The target is a class II aldolase/adducin N-terminal domain-containing protein from the FCB group.

Target sequence: MVIQKWTAKMKPMQRPEFIETLKELNHLYRKHGRVVWSRVHNELYGGHVIFMERDFPDIQTLDTDETHSLEPDIFETKVRLLESVVPGSVVVTHYHAVDMA

Starting minibinder sequence: MIEVKVTLEVKGLPFEVSWIYDKETRVLQVDPYEIFLELYRDYGITMEEFLEAFRKKYPKMKAEARKKIEELQ

Predicted complex (target, then binder):
């Protein structure tokens, strides 16, 4: 399992608009059969950092999913989402899930 | 992380697109949104024009990025 983690620094007072746009983005993701964003977290103290994650069964599914981001409705909504964050603050990282069983 | 640059031509103009490779996870990714915003602001390239070019060239750009990464290792 591969976990995609997205983090960014939000612009002041933009959290409500970010969350509403993200809900719209997840709706579009479901419409196109994409894995949706889940586990959305705000930094507890001091910062304006937001974190979100989504899970893929393997790297091939992740690679295929990336091509769906080019759909016009998804692309436009992601551009709007980015208006709520500090330019250049987005970091995307990937993790292999460790089996603890 | 390894960053490689791959050229994308939009309306006859060459632009450099960053591809990021994580050696540990072996994930290769691109962020088209920041480059689109630059093209829109500075060159007046529309979303439709950008997506037409980017979507068309995406497989070749990704293959070139993988090739450049192999050459660095």
């Amino acid at each position: 399992m591969v976990i995609q983690k997205w983090t960014a620094k939000m612009k002041p007072m933009q959290r409500p608009e970010f969350i509403e746009t993200l809900k719209e983005l997840n709706h579009l993701y479901r419409k196109h059969g994409r894995v949706v964003w889940s586990r959305v977290h705000n930094e507890l103290y001091g910062g304006h950092v937001i974190f979100m994650e989504r899970d893929f069964p393997d790297i091939q599914t992740l690679d295929t999913d990336e091509t769906h981001s080019l759909e016009p409705d998804i692309f436009e909504t992601k551009v709007r989402l980015l208006e709520s964050v500090v330019p250049g603050s987005v970091v995307v990282t990937h993790y292999h899930a460790v089996d603890m069983a | 992380m390894i960053e490689v640059k791959v050229t994308l031509e939009v309306k006859g103009l060459p632009f450099e697109v960053s591809w990021i490779y994580d050696k540990e996870t072996r994930v290769l990714q691109v962020d088209p949104y920041e480059i689109f915003l630059e093209l829109y602001r500075d060159y007046g390239i529309t979303m439709e024009e950008f997506l037409e070019a980017f979507r068309k060239k995406y497989p070749k750009m990704k293959a070139e990025a993988r090739k450049k990464i192999e050459e660095l290792q």

All structures here are predicted, and every binding outcome is computed from their interfaces rather than measured.

## Mutant 1: E24Q/Y33W

The predicted affinity of E24Q/Y33W sinks below that of the starting design, which remains the reference. Tyr33, in the binder's first helix, lies against target Phe75, Lys78 and Leu82. Tryptophan gives up Lys78, while binder position 24 only grazes target His96 in either form. Elsewhere, hydrogen bonds to target Glu66 disappear and binder Phe36 leaves target Val79. The larger ring may fit poorly, though the two changes are not tested apart.

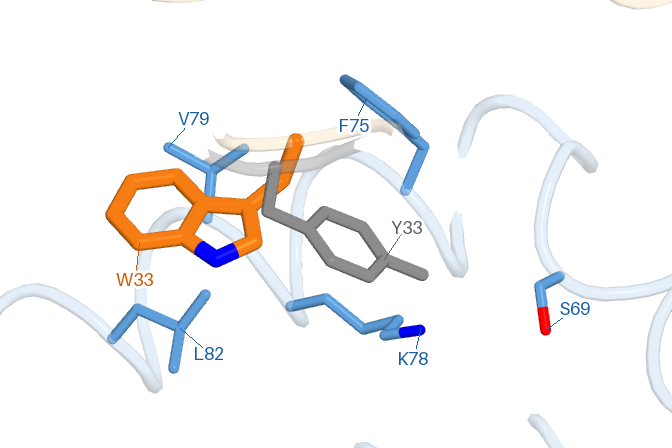
Y33W beside target Phe75, Lys78 and Leu82, with the old side chain gray, the new one orange and target residues blue. Dashes in these pictures mark polar contacts in a single prediction; only those that persist from model to model count as bonds in the text.

## Mutant 2: E34G/R66Y

The binder is altered by E34G/R66Y, and its predicted grip tightens. Tyr66, in the binder's second helix, trades arginine's salt bridge with target Asp63 for a glancing contact, and Gly34 drops a marginal contact with target Gly88. Binder Thr25 gains a backbone hydrogen bond to target His96 and binder Pro32 reaches target Leu70, while hydrogen bonds to target Glu66 and packing against Val79 are lost. This mixed exchange does not readily explain the gain. The mutant becomes the reference.

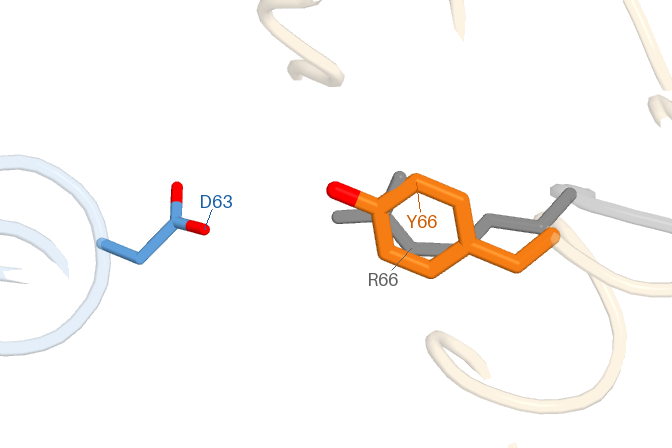
R66Y beside target Asp63.

## Mutant 3: Y40K/F54M/I69V

Y40K/F54M/I69V is predicted to strengthen binding, and all three changes pass into the reference. Of these binder positions, only 54 touches the target consistently, resting on target Leu70 before and after. Binder Met1 and Phe36 now meet target Thr93 and Val79 respectively, and binder Gln29 adds a hydrogen bond to target Glu66. Flexible methionine may let the surfaces settle better than a rigid ring, but no single change can take the credit.

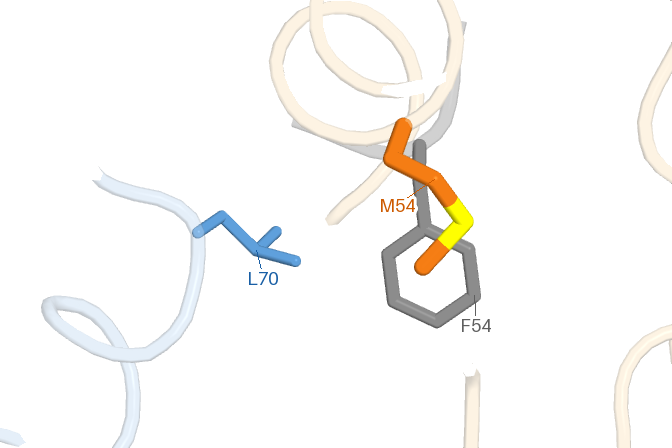
F54M beside target Leu70.

## Mutant 4: Y58F

Set against the reference, the computed affinity of Y58F comes out behind, and the change is dropped. Both rings lean from the binder's second helix onto target Leu70. Only the hydroxyl is removed, so it appears to contribute something, although it makes no hydrogen bond to the target in the reference and the contacts leave the loss unexplained.

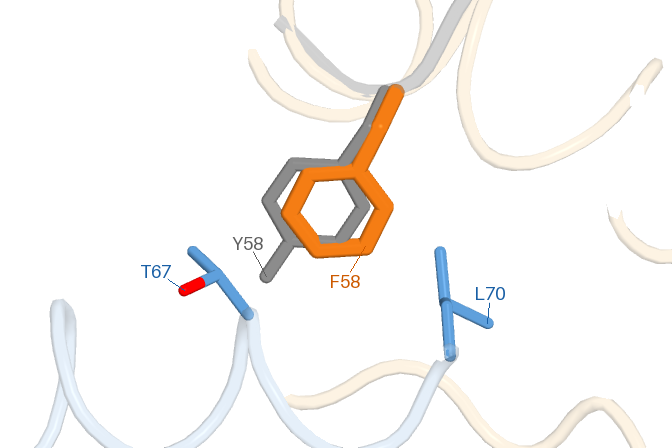
Y58F near target Thr67 and Leu70.

## Mutant 5: Q29R

The predicted affinity of Q29R stays about level with the reference, which keeps its glutamine. Gln29, on the binder's third strand, touches and hydrogen-bonds to target Glu66 and His94. Arginine abandons both and lies against target Val92. The new packing may compensate, or the hydrogen bonds may be worth little, as is common where water competes for polar groups.

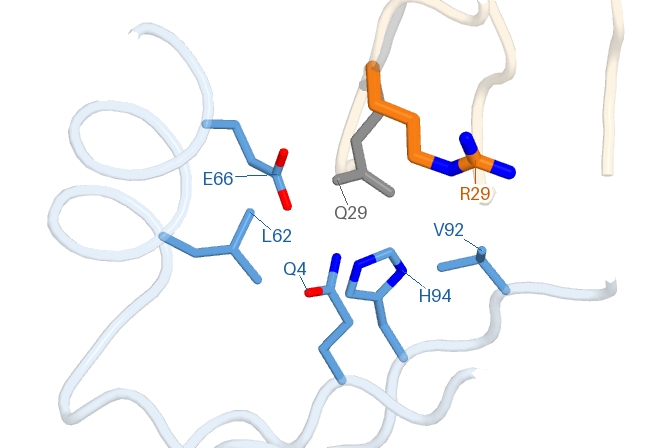
Q29R among target Glu66, Val92 and His94.

## Mutant 6: Y33K/F50M

With Y33K/F50M, the binder's modelled grip loosens greatly, and the reference stands. Binder Tyr33 and Phe50 converge on target Phe75 from different helices, with Tyr33 also covering target Lys78 and Leu82. The mutant cannot be placed reliably on the target, so its contacts are unknown. Removing both rings and bringing a positive charge near target Lys78 plausibly disrupts this largely hydrophobic cluster.

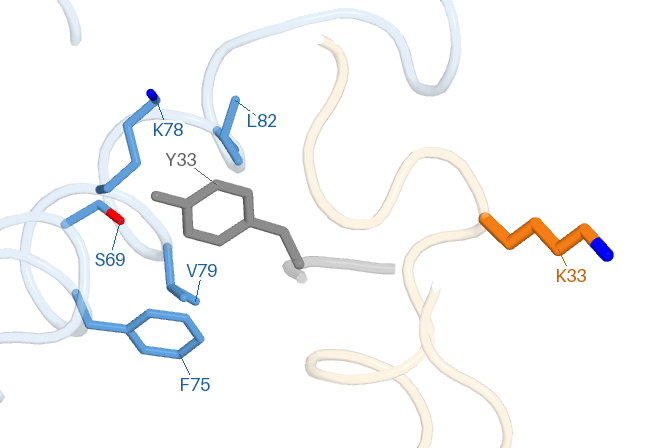
Y33K, with the mutant laid onto the reference pose, near target Phe75, Lys78 and Leu82.

## Mutant 7: P32V

The calculation predicts stronger binding for P32V, which becomes the reference. Pro32, in the binder's first helix, touches target Phe75, whereas valine spans both Phe75 and Leu70. Binder Met47 also reaches target Val79 and binder Tyr66 hydrogen-bonds to target Asp63, although the contact with target Thr93 and the hydrogen bond to Glu66 lapse. The branched side chain probably helps by joining two hydrophobic spots on the target into one covered surface.

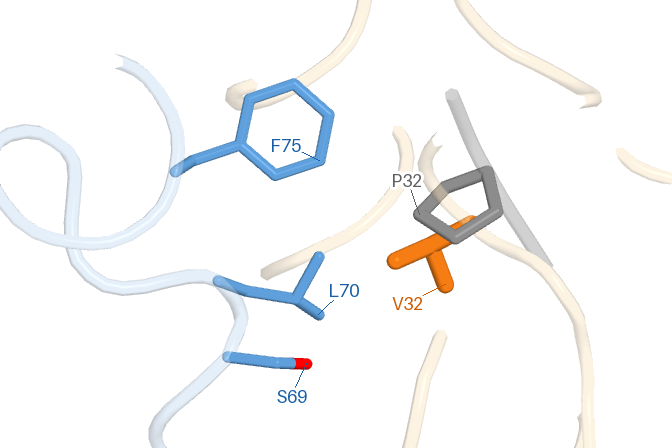
P32V beside target Ser69, Leu70 and Phe75.

## Mutant 8: T25R/R55W

In predicted affinity, T25R/R55W comes out far behind the reference and is discarded. Arg55, in the binder's second helix, lies along target Leu70, hydrogen-bonds to its backbone and forms a salt bridge with target Glu71. Tryptophan touches both residues but makes neither polar interaction. In a binder loop, Arg25 keeps threonine's contact with target His94 but loses His96, and binder Tyr66 no longer bonds to target Asp63. Either change could be responsible.

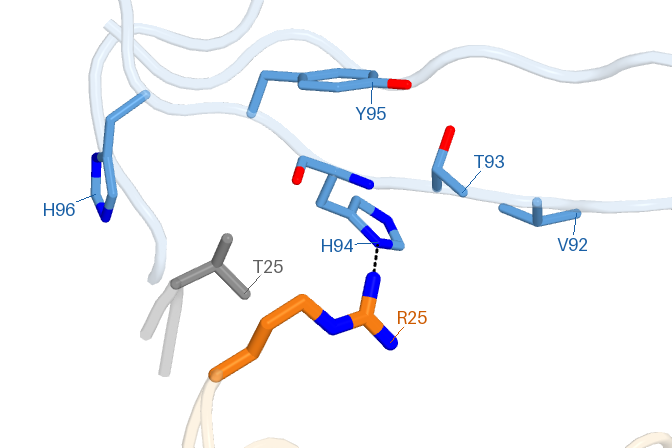
T25R near target His94, Tyr95 and His96.

## Mutant 9: V27A

The affinity of V27A is expected to fall below that of the reference, so valine stays. Val27 projects from the binder's third strand onto target Leu62 and His94, while alanine makes no lasting contact. The lone methyl group is probably too short to reach this patch, where a target helix meets a strand.

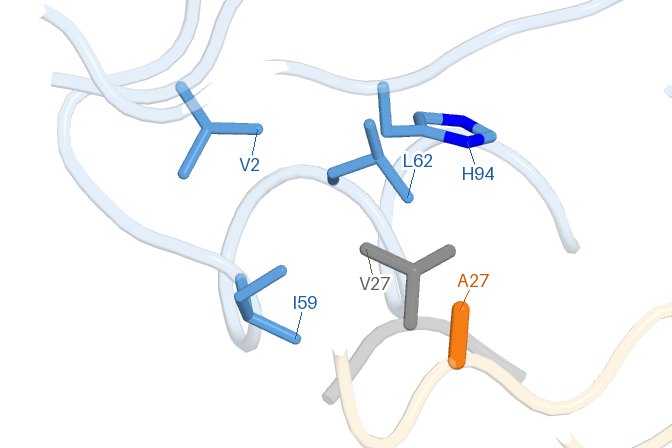
V27A facing target Ile59, Leu62 and His94.

## Mutant 10: R26V

R26V loosens the binder's predicted hold and is not kept. Arginine and valine at this strand position both merely brush target Ile59. Farther away, binder Gln29 gains packing against target His94 and binder Tyr58 leaves target Thr67. The local contacts offer no explanation, and the effect may be indirect.

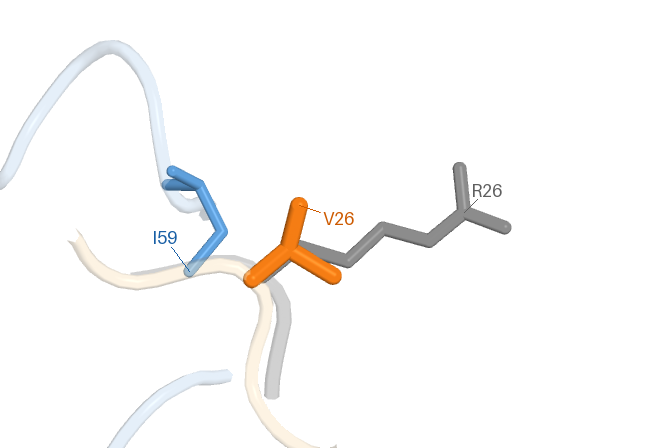
R26V near target Ile59.

## Mutant 11: R55K/Y58E

R55K/Y58E is predicted to weaken binding, leaving the reference unchanged. Binder Lys55 preserves the packing against target Leu70 and the salt bridge with Glu71, but not the backbone hydrogen bond. Binder Glu58 still touches target Leu70 but loses Thr67. It also replaces a ring with a negative charge near an acidic stretch of the target, which may add to the cost.

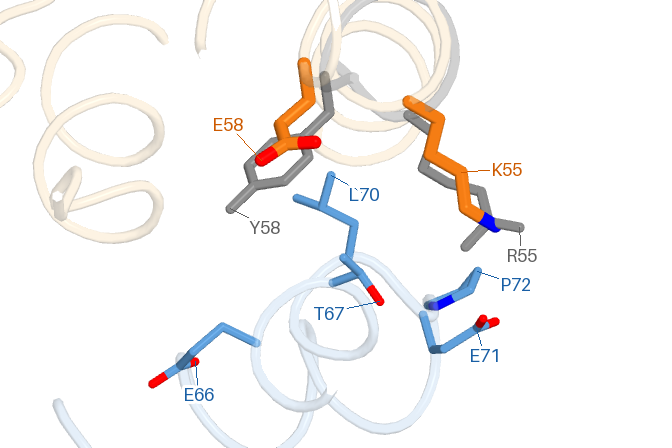
R55K/Y58E near target Glu66, Thr67, Leu70 and Glu71.

## Mutant 12: V32P/K57Q/Y58F

The modelled affinity of V32P/K57Q/Y58F trails the reference, and none of the changes is adopted. Restoring binder Pro32 gives up its reach to target Leu70, binder Phe58 lacks tyrosine's contact with target Thr67, and binder Phe36 slips off target Val79. Binder position 57 has no consistent partner either way. The result agrees with the single-change comparisons, which favor valine at 32 and tyrosine at 58.

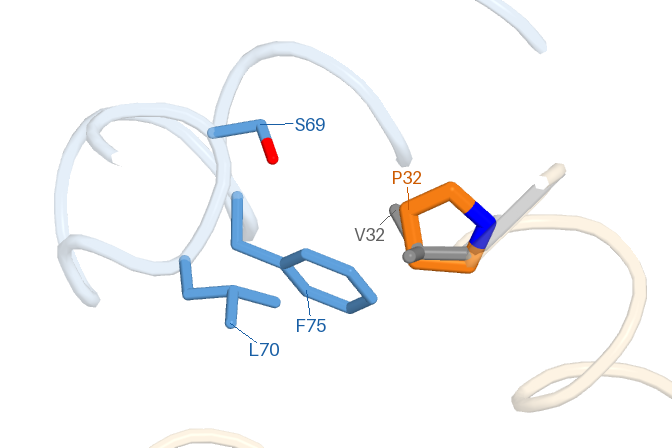
V32P beside target Ser69, Leu70 and Phe75.

## Mutant 13: T25N/R55M

The predicted affinity of T25N/R55M sinks far below the reference, which is retained. Binder Asn25 exchanges threonine's packing for hydrogen bonds to target His96 and the His94 backbone. Binder Met55 still lies on target Leu70 but can form neither arginine's salt bridge nor its hydrogen bond. Binder Val27 shifts from target Leu62 and His94 to Ile59, and binder Tyr58 leaves target Thr67. The new hydrogen bonds apparently cannot offset these losses.

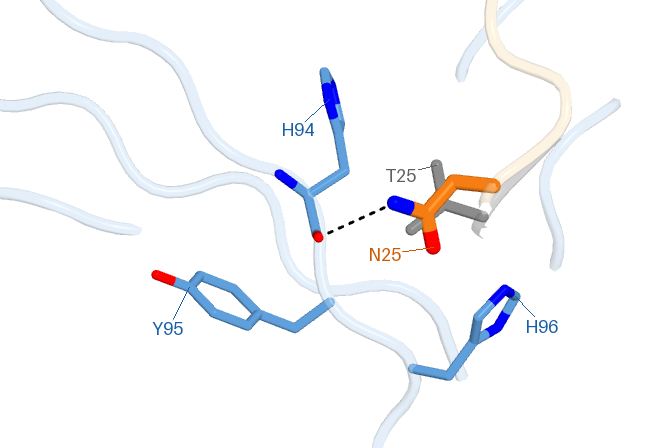
T25N alongside target His94, Tyr95 and His96.

## Mutant 14: K23P/T25I/R55Q

The binder is altered by K23P/T25I/R55Q, and its computed grip slackens sharply, so the changes are set aside. Binder Pro23, like the lysine before it, has no stable target contact. Binder Ile25 keeps target His94 but loses His96, and binder Val27 picks up target Ile59. Binder Gln55 retains both the packing and the backbone hydrogen bond at target Leu70, lacking only the salt bridge to Glu71. This points to the charge, though the loop changes may share the blame.

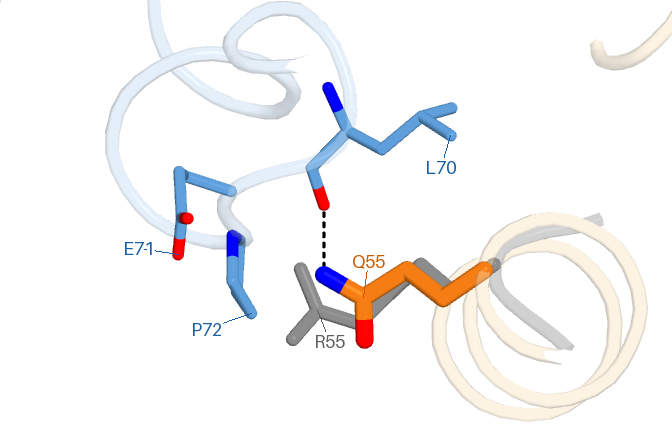
R55Q beside target Leu70, Glu71 and Pro72.

## Mutant 15: M47L/R55A

Much weaker binding is predicted for M47L/R55A, and the reference stands. Leu47, in the binder's second helix, keeps methionine's contacts with target Phe75 and Glu76 but misses Val79. Binder Ala55 loses all of arginine's interactions. Binder Thr25 is intact here, which strengthens the inference that removing the positive charge at 55 is costly in itself.

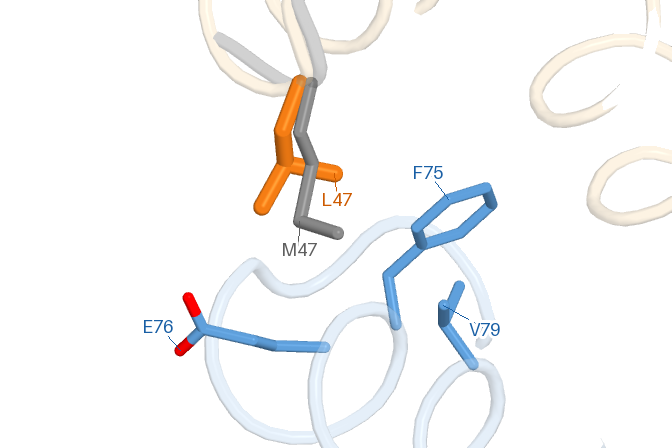
M47L beside target Phe75, Glu76 and Val79.

## Mutant 16: V27R

Compared with the reference, V27R comes out behind in predicted affinity and is not carried forward. Binder Arg27 keeps target Leu62 and forms a salt bridge with Asp63, but leaves His94. Binder Lys62 loses its own bridge to that aspartate, so one ion pair simply replaces another. Binder Thr25 and Tyr58 also part from target His94 and Thr67 respectively. Taken with V27A, this suggests that the site suits a compact hydrophobic group able to touch both target Leu62 and His94.

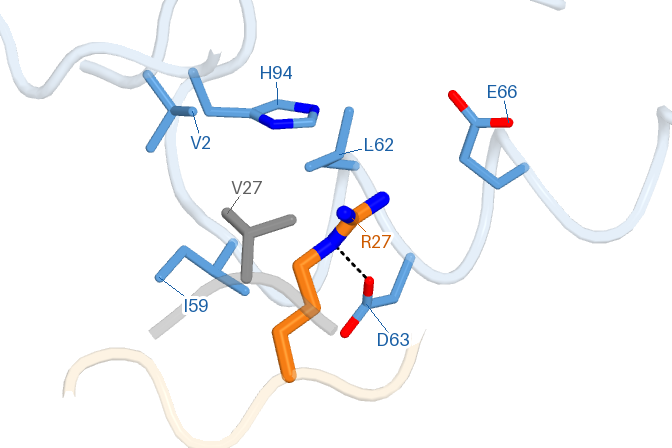
V27R among target Leu62, Asp63 and His94.

## The resulting design

The best design is mutant 7, which carries P32V/E34G/Y40K/F54M/R66Y/I69V. It is predicted to bind far better than the starting design, with a confidently modelled interface.

Final sequence: MIEVKVTLEVKGLPFEVSWIYDKETRVLQVDVYGIFLELKRDYGITMEEFLEAMRKKYPKMKAEAYKKVEELQ

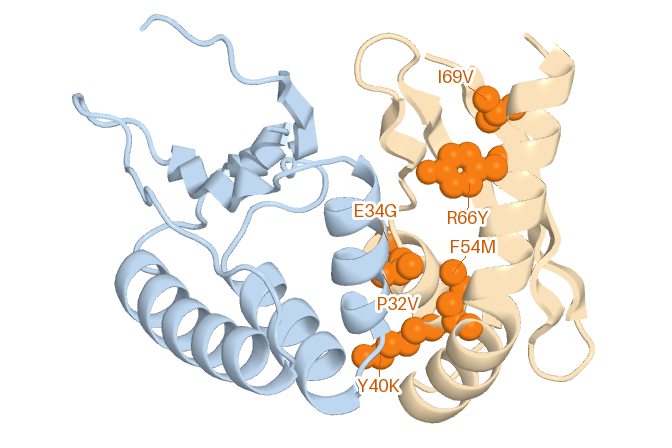
The final complex, with the target pale blue, the binder pale orange and side chains that differ from the start as orange spheres.

## What the target prefers

The predictions favor continuous hydrophobic cover over target Leu70, Phe75, Val79 and Leu82. Binder Val32, Tyr33, Phe36, Met47, Phe50 and Leu51 surround target Phe75, while binder Met54 and Tyr58 rest on target Leu70. Single changes support valine over proline at 32 and tyrosine over phenylalanine at 58. A second patch, at target Leu62 and His94, favors valine at binder position 27, with binder Thr25 extending the cover to target His96.

Among polar contacts, the predictions favor a positive side chain at binder position 55, preferably arginine, opposite target Glu71. Every mutant lacking that charge fares far worse, although each carries other changes too. Binder Lys62 and Tyr66 engage target Asp63, and binder position 29 accepts glutamine or arginine.

The predictions argue against neutralizing binder position 55, removing the rings at 33 and 50 together, shrinking or charging Val27, and exchanging Arg26 for valine. They also disfavor adding a hydrogen bond or salt bridge at the expense of existing packing.